# Fitting a minibinder to a DUF7448 protein

The surface covered by this binder is a patch of strands and neighbouring loops, with tryptophans and tyrosines set among acidic side chains. It belongs to a DUF7448 domain-containing protein from the Burkholderia cepacia complex. The binder is a four-helix design of 84 residues.

Target sequence: MNLDLLLGRVVLEIRMQPGEERMQFLCEDGDRVDFVTDADCCSETWFADIVGVQALIGSAITLAEWVDVPDAEDGRSRQESDSFYGFRIFTAKGCCDFVYRNSSNGYYGGSCALVVNGAGERWHSRFLLPEIDTTTWVQITEDFSA

Starting binder: GRSEAVFEFDRLRDEFLRDGDEEALAEFRRLLRENRGNESLRKKARKYVERYRKDEKTGSLDPEMQRKKPELEALVKEAERFLQ

Backbone model:
């Protein structure tokens, strides 16, 4: 996932798919940026925590970076082992932290692809997401947990 | 970055487990070699090796992981070498 694709964008709205496997930024210029999680056999990947949403909305992104996320035993594990993946987005107003997590048998983990206007890339291969209506997704306006 | 290497560890490992892609294994080996001082990566590698060696010893691998045992062994050996 190339976080540099976020630089300079102004996010007006964050939409979360029910089940939390996909998240969408609706940008000021009309661009849509999708975060699409994926899971290998017999595991689950989802957006688990977002903190600082108000710092992101309406201000230009100045930096986006991966962050280490400590393991947590918080009762949200769905299998034997959870993997935690974090990124932080900075604006002039502060930062917004995102965690997606995978629950598995301990041998697989989760992934996330960043997809701009339906066009994305995995393992050096280009792909297109089907066009879907996201207006019925959950709008994220404050801290979020699933 | 340091956190990016942890992400790449899982991606390359899972690509090799899924498909037996020898290029993914070669890139996994390179990632480890280029990040020998990365403590987050060492912690992740240690947990993976310990999980596998325990399951192997106790006969606790599930059927999917039994089918993937050659791939698991290859990954675990690379992780063990990295931890030395």
């Amino acid at each position: 996932m190339n976080l540099d694709l976020l630089l300079g964008r102004v996010v007006l709205e964050i939409r979360m798919q029910p089940g939390e496997e996909r998240m969408q930024f609706l940008c000021e210029d009309g661009d849509r940026v999708d975060f699409v999680t994926d899971a290998d056999c017999c595991s689950e990947t989802w957006f688990a925590d977002i903190v600082g949403v108000q710092a992101l909305i309406g201000s230009a992104i100045t930096l986006a970076e991966w962050v280490d996320v400590p393991d947590a035993e918080d009762g949200r594990s769905r299998q034997e082992s959870d993997s935690f993946y974090g990124f932080r987005i900075f604006t002039a107003k502060g930062c917004c932290d995102f965690v997606y997590r995978n629950s598995s048998n301990g041998y697989y983990g989760g992934s996330c692809a960043l997809v701009v206007n339906g066009a994305g890339e995995r393992w050096h291969s280009r792909f297109l997401l089907p066009e879907i209506d996201t207006t019925t997704w959950v709008q994220i306006t404050e801290d979020f947990s699933a | 970055g340091r956190s990016e290497a942890v992400f790449e560890f899982d991606r390359l490992r899972d690509e090799f487990l899924r498909d037996g892609d020898e290029e993914a294994l070669a890139e996994f080996r390179r990632l480890l070699r280029e990040n020998r001082g990365n403590e987050s990566l060492r912690k992740k590698a240690r947990k993976y090796v310990e999980r596998y060696r325990k399951d192997e010893k106790t006969g606790s691998l599930d059927p999917e992981m039994q089918r993937k045992k050659p791939e698991l062994e290859a990954l675990v050996k690379e992780a063990e070498r990295f931890l030395q």

All structures and outcomes here are computed, and no experiment backs the statements about binding. In each round, a script mutates the binder, and the variant is compared with the running best. Mutations arrive together, so their individual effects can only be inferred.

## Round 1: F7H/R13I

Q: What happens when helix 1 takes F7H/R13I?

A: Predicted affinity is about the same, and the starting design stays. Histidine keeps a ring against target W66, with target Y85 replacing Y100 as its other neighbour. Isoleucine gives up the arginine's hydrogen bond to the target Y107 backbone and its contact with Y108. New helix 1 contacts with target G109 and S111 may compensate.

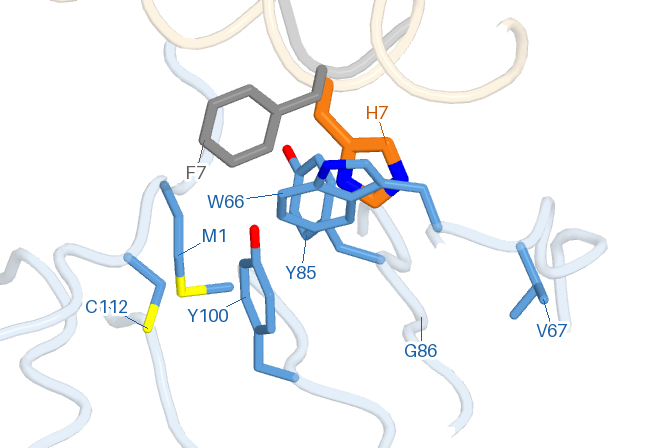
F7H near target W66, Y85 and Y100, with the old side chain gray, the new one orange and target residues blue. Throughout, dashed lines are the polar contacts of just the one model drawn; the text follows the consensus of the predictions, so the two can differ.

## Round 2: D14E/E27D/Y52L

Q: How does D14E/E27D/Y52L, spread over helices 1 to 3, fare?

A: It is predicted to weaken binding sharply and is dropped. No reliable binding arrangement emerges, so only the old contacts offer clues. Binder Y52 rested against target Y107, and leucine removes its ring. D14 lay close to target D40, and glutamate retains that like charge. E27 only grazed target W123.

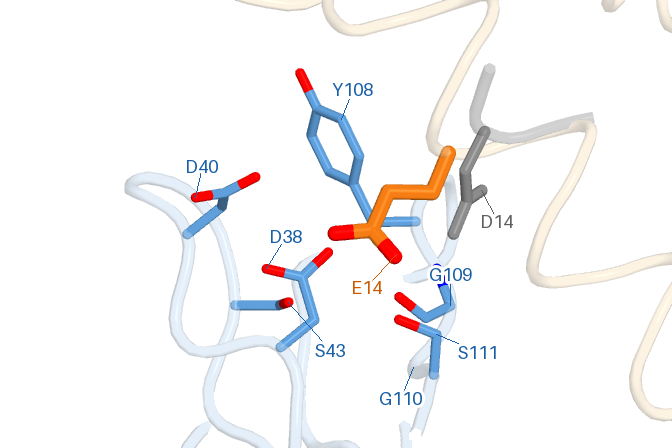
D14E with target D38, D40, Y108 and G109.

## Round 3: E15M/D62H/M65Y

Q: What about E15M/D62H/M65Y, in helix 1, a loop and helix 4?

A: Predicted affinity is far lower, so the starting design remains. Originally, E15 lay against target W123, D62 hydrogen-bonded to target N105, and M65 touched target Y107 and Y108. A rigid tyrosine may fit poorly where flexible methionine sat, but the variant cannot be placed dependably enough to tell.

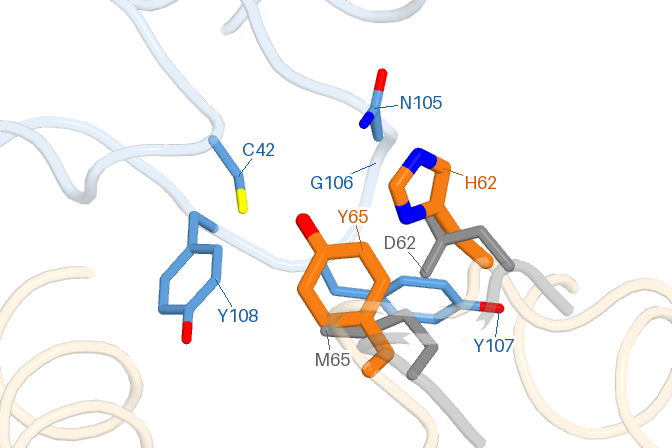
M65Y and D62H beside target N105, Y107 and Y108.

## Round 4: G1N/R51L

Q: What does G1N/R51L, at the N-terminus and in helix 3, do?

A: The pair is predicted to strengthen binding and becomes the running best. Arginine made a salt bridge with target E80 and a hydrogen bond to the N105 backbone. Leucine loses both, but nestles against target G106 and Y107 and keeps the backbone hydrogen bond to Y107. A compact nonpolar group may suit this loop better than a long charged one. The new asparagine only brushes target E65 and W66.

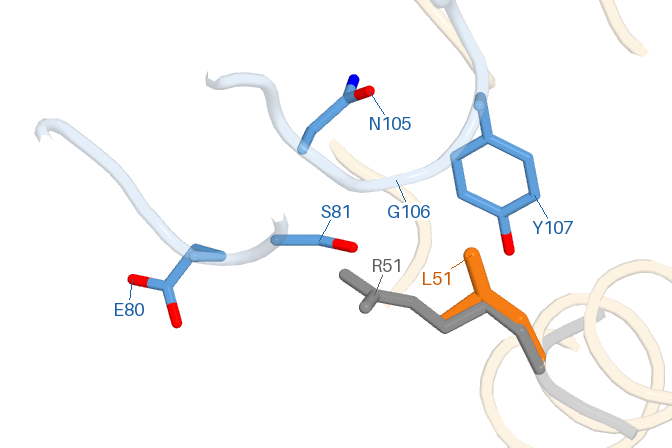
R51L among target E80, N105, G106 and Y107.

## Round 5: R13E/Y52F/L61R

Q: Where does R13E/Y52F/L61R, in helices 1 and 3 and a loop, lead?

A: Predicted affinity is much lower, and the variant is discarded. All three original residues engaged target Y107. Now the binder sits differently, with E13 at target W123 and S125, F52 grazing target H124, and R61 at target W66. Disturbing several partners of one tyrosine probably undermines the original arrangement.

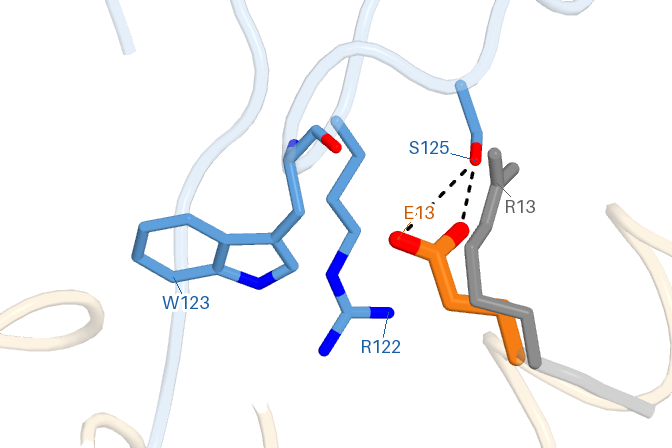
R13E near target R122, W123 and S125, with the old binder laid onto the new pose.

## Round 6: S3N/E23M

Q: How do helices 1 and 2 take S3N/E23M?

A: Predicted binding is essentially unchanged, so the round 4 design stays. Asparagine still sits against target W66 and V67, exchanging serine's hydrogen bond to target D68 for one to the W66 backbone. Methionine loses the glutamate's hydrogen bond and contact with target H124. Neither original bond looks essential.

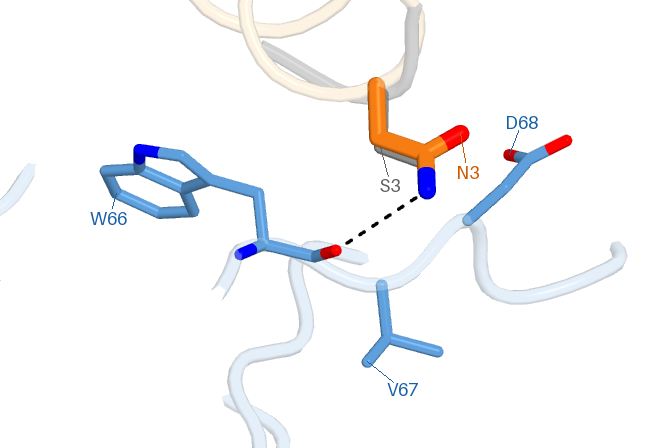
S3N alongside target W66, V67 and D68.

## Round 7: E15R/M65I

Q: What follows from E15R/M65I in helices 1 and 4?

A: The mutations are predicted to weaken binding and are not kept. Arginine lies against target W123, as glutamate did. Isoleucine retains target Y107 but touches N105 instead of Y108, and binder D62 loses its hydrogen bond to N105. The branched side chain may lack methionine's reach across both tyrosines.

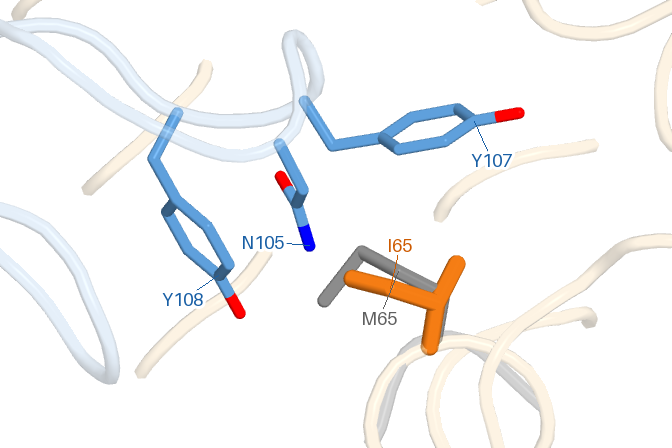
M65I with target N105, Y107 and Y108.

## Round 8: S3A/E15Y/Y48F

Q: What comes of S3A/E15Y/Y48F in helices 1 and 3?

A: Predicted affinity is higher, and all three mutations carry forward. Alanine fits against target W66, V67 and D68 without serine's hydrogen bond. Tyrosine offers target W123 an aromatic partner in place of an acid. Phenylalanine stays against target Y107, though the hydrogen bond to its backbone goes. Better nonpolar contact plausibly outweighs the lost bonds, and binder D14 also no longer crowds the like charge of target D40.

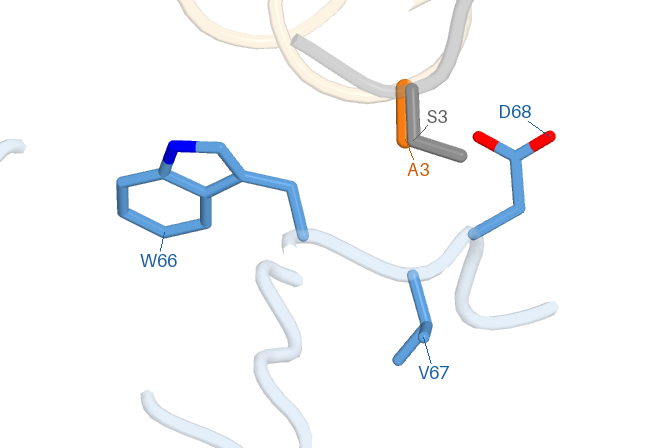
S3A next to target W66, V67 and D68.

## Round 9: D14N/M65L/K68R

Q: How does D14N/M65L/K68R, in helices 1 and 4, compare?

A: It is predicted to weaken binding, leaving the round 8 design in place. Asparagine keeps the hydrogen bond to the target G109 backbone, but both it and leucine lose touch with target Y108. Leucine retains only target Y107, and binder position 68 makes no lasting contact either way. Thinner coverage of Y108 may be the cost.

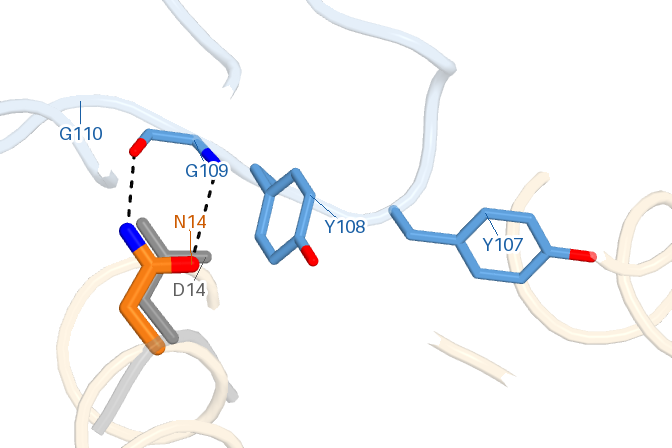
D14N by target Y107, Y108, G109 and G110.

## Round 10: N1L/E27R/E64D

Q: And N1L/E27R/E64D, at the N-terminus and in helices 2 and 4?

A: Predicted affinity is far lower, and the set is dropped. Leucine loses the asparagine's hydrogen bond to the target W66 backbone. Arginine still meets target W123, while the shorter aspartate hydrogen-bonds to target Y108 without lying against it. Binder R13 and K68 gain contacts with Y108, so the contacts do not explain so large a fall.

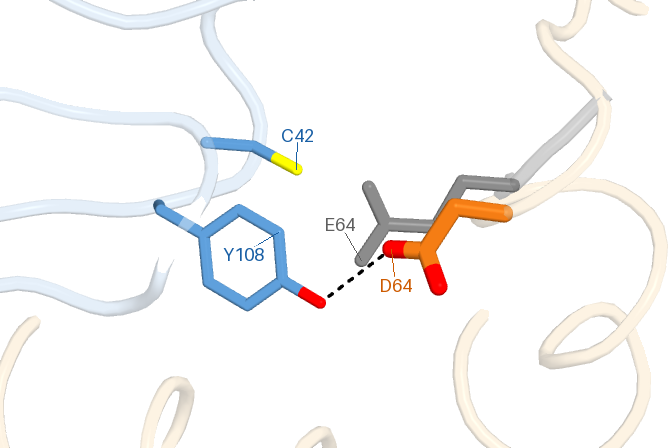
E64D near target C42 and Y108.

## Round 11: S40T/F48M/Y52F

Q: What happens with S40T/F48M/Y52F, all in helix 3?

A: These mutations are predicted to weaken binding greatly and are set aside. Threonine loses serine's hydrogen bond to target D68. Methionine only skims target Y107, and F52 keeps the backbone hydrogen bond to it but loses the snug contact. Loosening the enclosure around that ring is a likely cause.

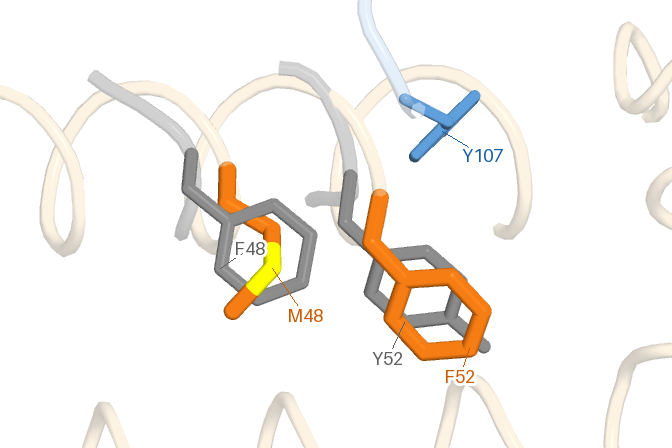
Y52F and F48M around target Y107.

## Round 12: L12K/L61M/E64Q

Q: What is the effect of L12K/L61M/E64Q, in helix 1, a loop and helix 4?

A: Predicted affinity is lower, so the running best stands. Lysine keeps leucine's contact with target W123. Methionine has only a glancing contact with target Y107, and glutamine loses the glutamate's hydrogen bond and close fit to target Y108. The hold on both tyrosines seems looser, despite new contacts from binder D55 and R13.

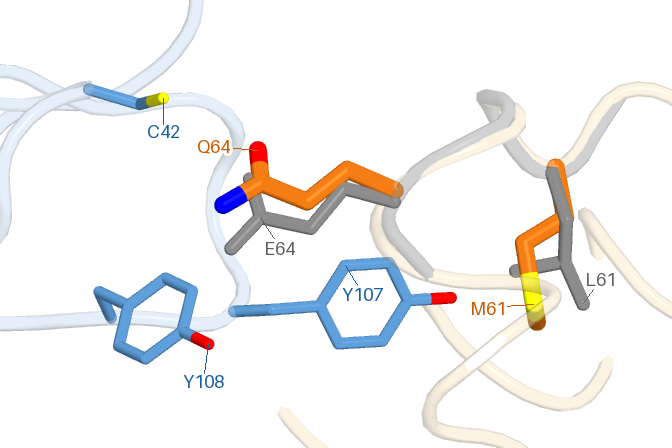
E64Q and L61M with target C42, Y107 and Y108.

## Round 13: L17Y/L51V

Q: How does the leucine pair in helices 1 and 3 respond to L17Y/L51V?

A: The variant is predicted to weaken binding markedly and is not retained. Tyrosine stays against target Y108 and adds a hydrogen bond to the Y107 backbone. The shorter valine keeps Y107 but no longer reaches target G106. Binder F7 and R13 also change partners, hinting that the larger residue 17 shifts helix 1.

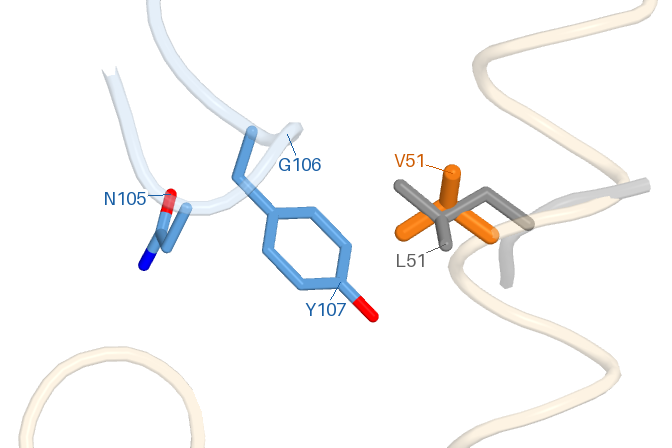
L51V beside target N105, G106 and Y107.

## Round 14: F7P/D14N

Q: What does F7P/D14N in helix 1 bring?

A: Predicted affinity is higher, making this the running best. Proline keeps phenylalanine's contacts with target W66 and Y85. It often strains helices, but its compact ring may suit these aromatics. Asparagine retains only the hydrogen bond to the target G109 backbone, while removing a negative charge near target D40. Binder K44 gains a hydrogen bond to target S83. D14N was also in the unsuccessful round 9, so its own contribution is uncertain.

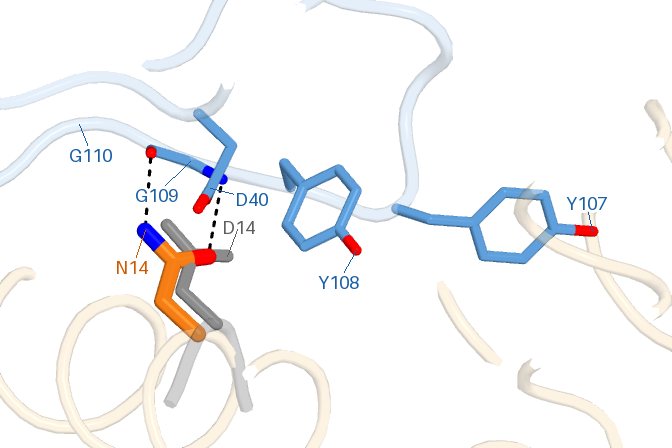
D14N with target D40, Y108 and G109.

## Round 15: A3W/D55I/K68L

Q: How does A3W/D55I/K68L, in helices 1, 3 and 4, turn out?

A: It is predicted to weaken binding severely and is discarded. The binder finds no convincing placement. Tryptophan may be too bulky where alanine met target W66 and V67, and isoleucine cannot reproduce the aspartate's hydrogen bond to target Y107. Binder K68 had no stable target contact to lose.

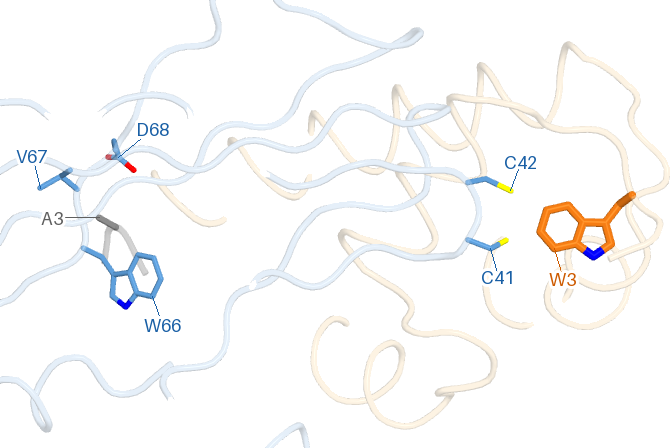
A3W near target W66, V67 and D68, with the variant laid onto the earlier design's pose.

## Round 16: N14R/Y52A

Q: What results from N14R/Y52A in helices 1 and 3?

A: Predicted affinity is lower, so the round 14 design stays. Arginine trades the hydrogen bond to the target G109 backbone for salt bridges with target D38 and D40. Alanine, however, hardly reaches target Y107, and binder R13 and L17 lose packing against target Y107 and Y108, respectively. The charge pairing apparently cannot offset these losses.

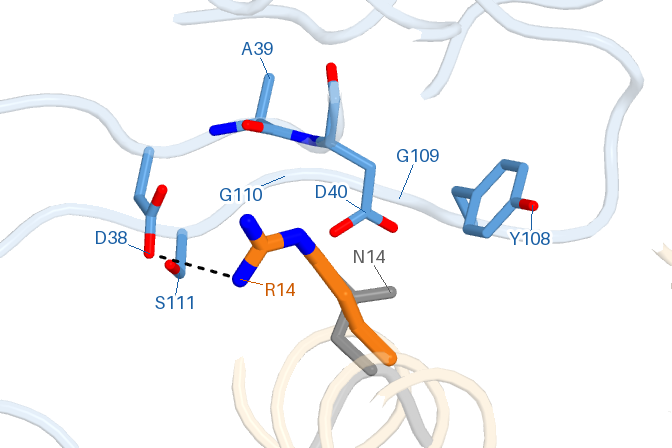
N14R among target D38, D40 and G109.

## Round 17: D10E/E27D

Q: What does D10E/E27D, swapping acids in helices 1 and 2, do?

A: The swap is predicted to weaken binding substantially and is dropped. The longer E10 still touches target Y85 and G109 but loses the hydrogen bond to Y85. The shorter D27 only grazes target W123 and H124. Binder R18 also loses its salt bridges to target D38 and D40, and binder D21 its hydrogen bond to W123. Length seems to matter even when charge is preserved.

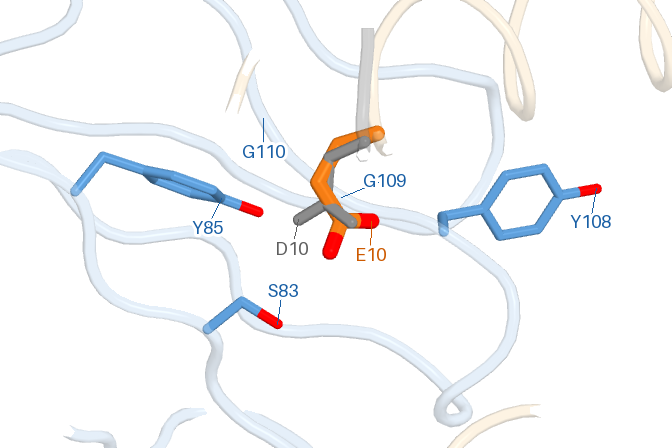
D10E near target S83, Y85 and G109.

## Round 18: R11L/L17F/F48Q

Q: How does R11L/L17F/F48Q, in helices 1 and 3, fare?

A: Predicted affinity is much lower, and the variant is not kept. No trustworthy complex emerges. R11 made only light contact with target S111 and W123, whereas L17 rested against target Y108 and F48 against Y107. Enlarging the leucine and making the phenylalanine polar could both disrupt the fit around this loop.

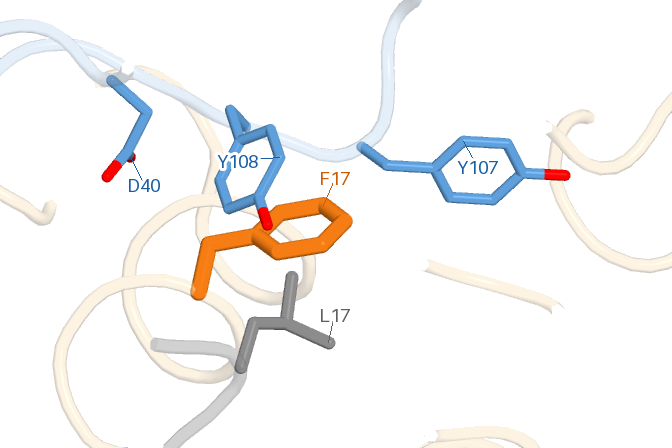
L17F by target D40, Y107 and Y108, with the variant laid onto the earlier design's pose.

## What this target wants

The best design overall comes from round 14 and carries G1N/S3A/F7P/D14N/E15Y/Y48F/R51L. Its predicted affinity is far higher than at the start, with a confidently modelled interface.

Final binder: NRAEAVPEFDRLRNYFLRDGDEEALAEFRRLLRENRGNESLRKKARKFVELYRKDEKTGSLDPEMQRKKPELEALVKEAERFLQ

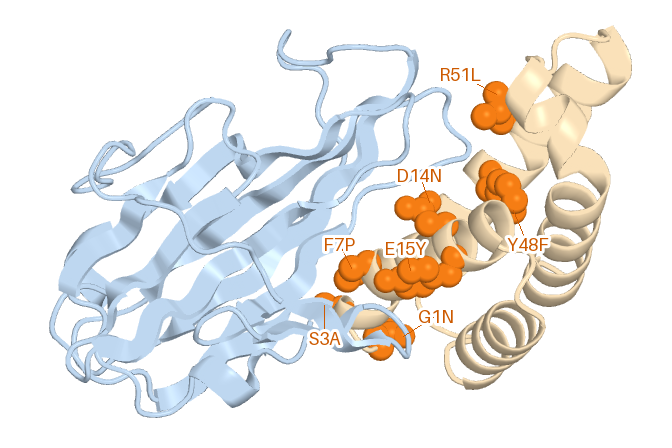
The final complex, with the target pale blue, the binder pale orange and side chains that differ from the start as orange spheres.

The predictions favor enclosing target Y107 with aromatic F48 and Y52 and nonpolar L51, L61, M65 and L72, supported by hydrogen bonds from R13 and D55. Target Y108 is best served by binder L17, a flexible M65 and a hydrogen-bonding E64.

At target W123, they favor an aromatic residue at binder position 15, alongside L12, D21, A24 and E27. Compact residues at binder positions 3 and 7 suit target W66. Among polar contacts, the preferred design pairs binder D10 with target Y85, neutral N14 with the target G109 backbone, R18 with target D38 and D40, and K43 and K47 with target D71.

The predictions argue against loosening the fit around the target's tyrosine pair, enlarging binder position 17, placing a bulky ring at 3, or changing acid length at 10 and 27. Every variant replacing binder Y52 or M65 also has lower predicted affinity, though always alongside other mutations. Overall, they favor a close fit to the target's aromatic rings over extra salt bridges.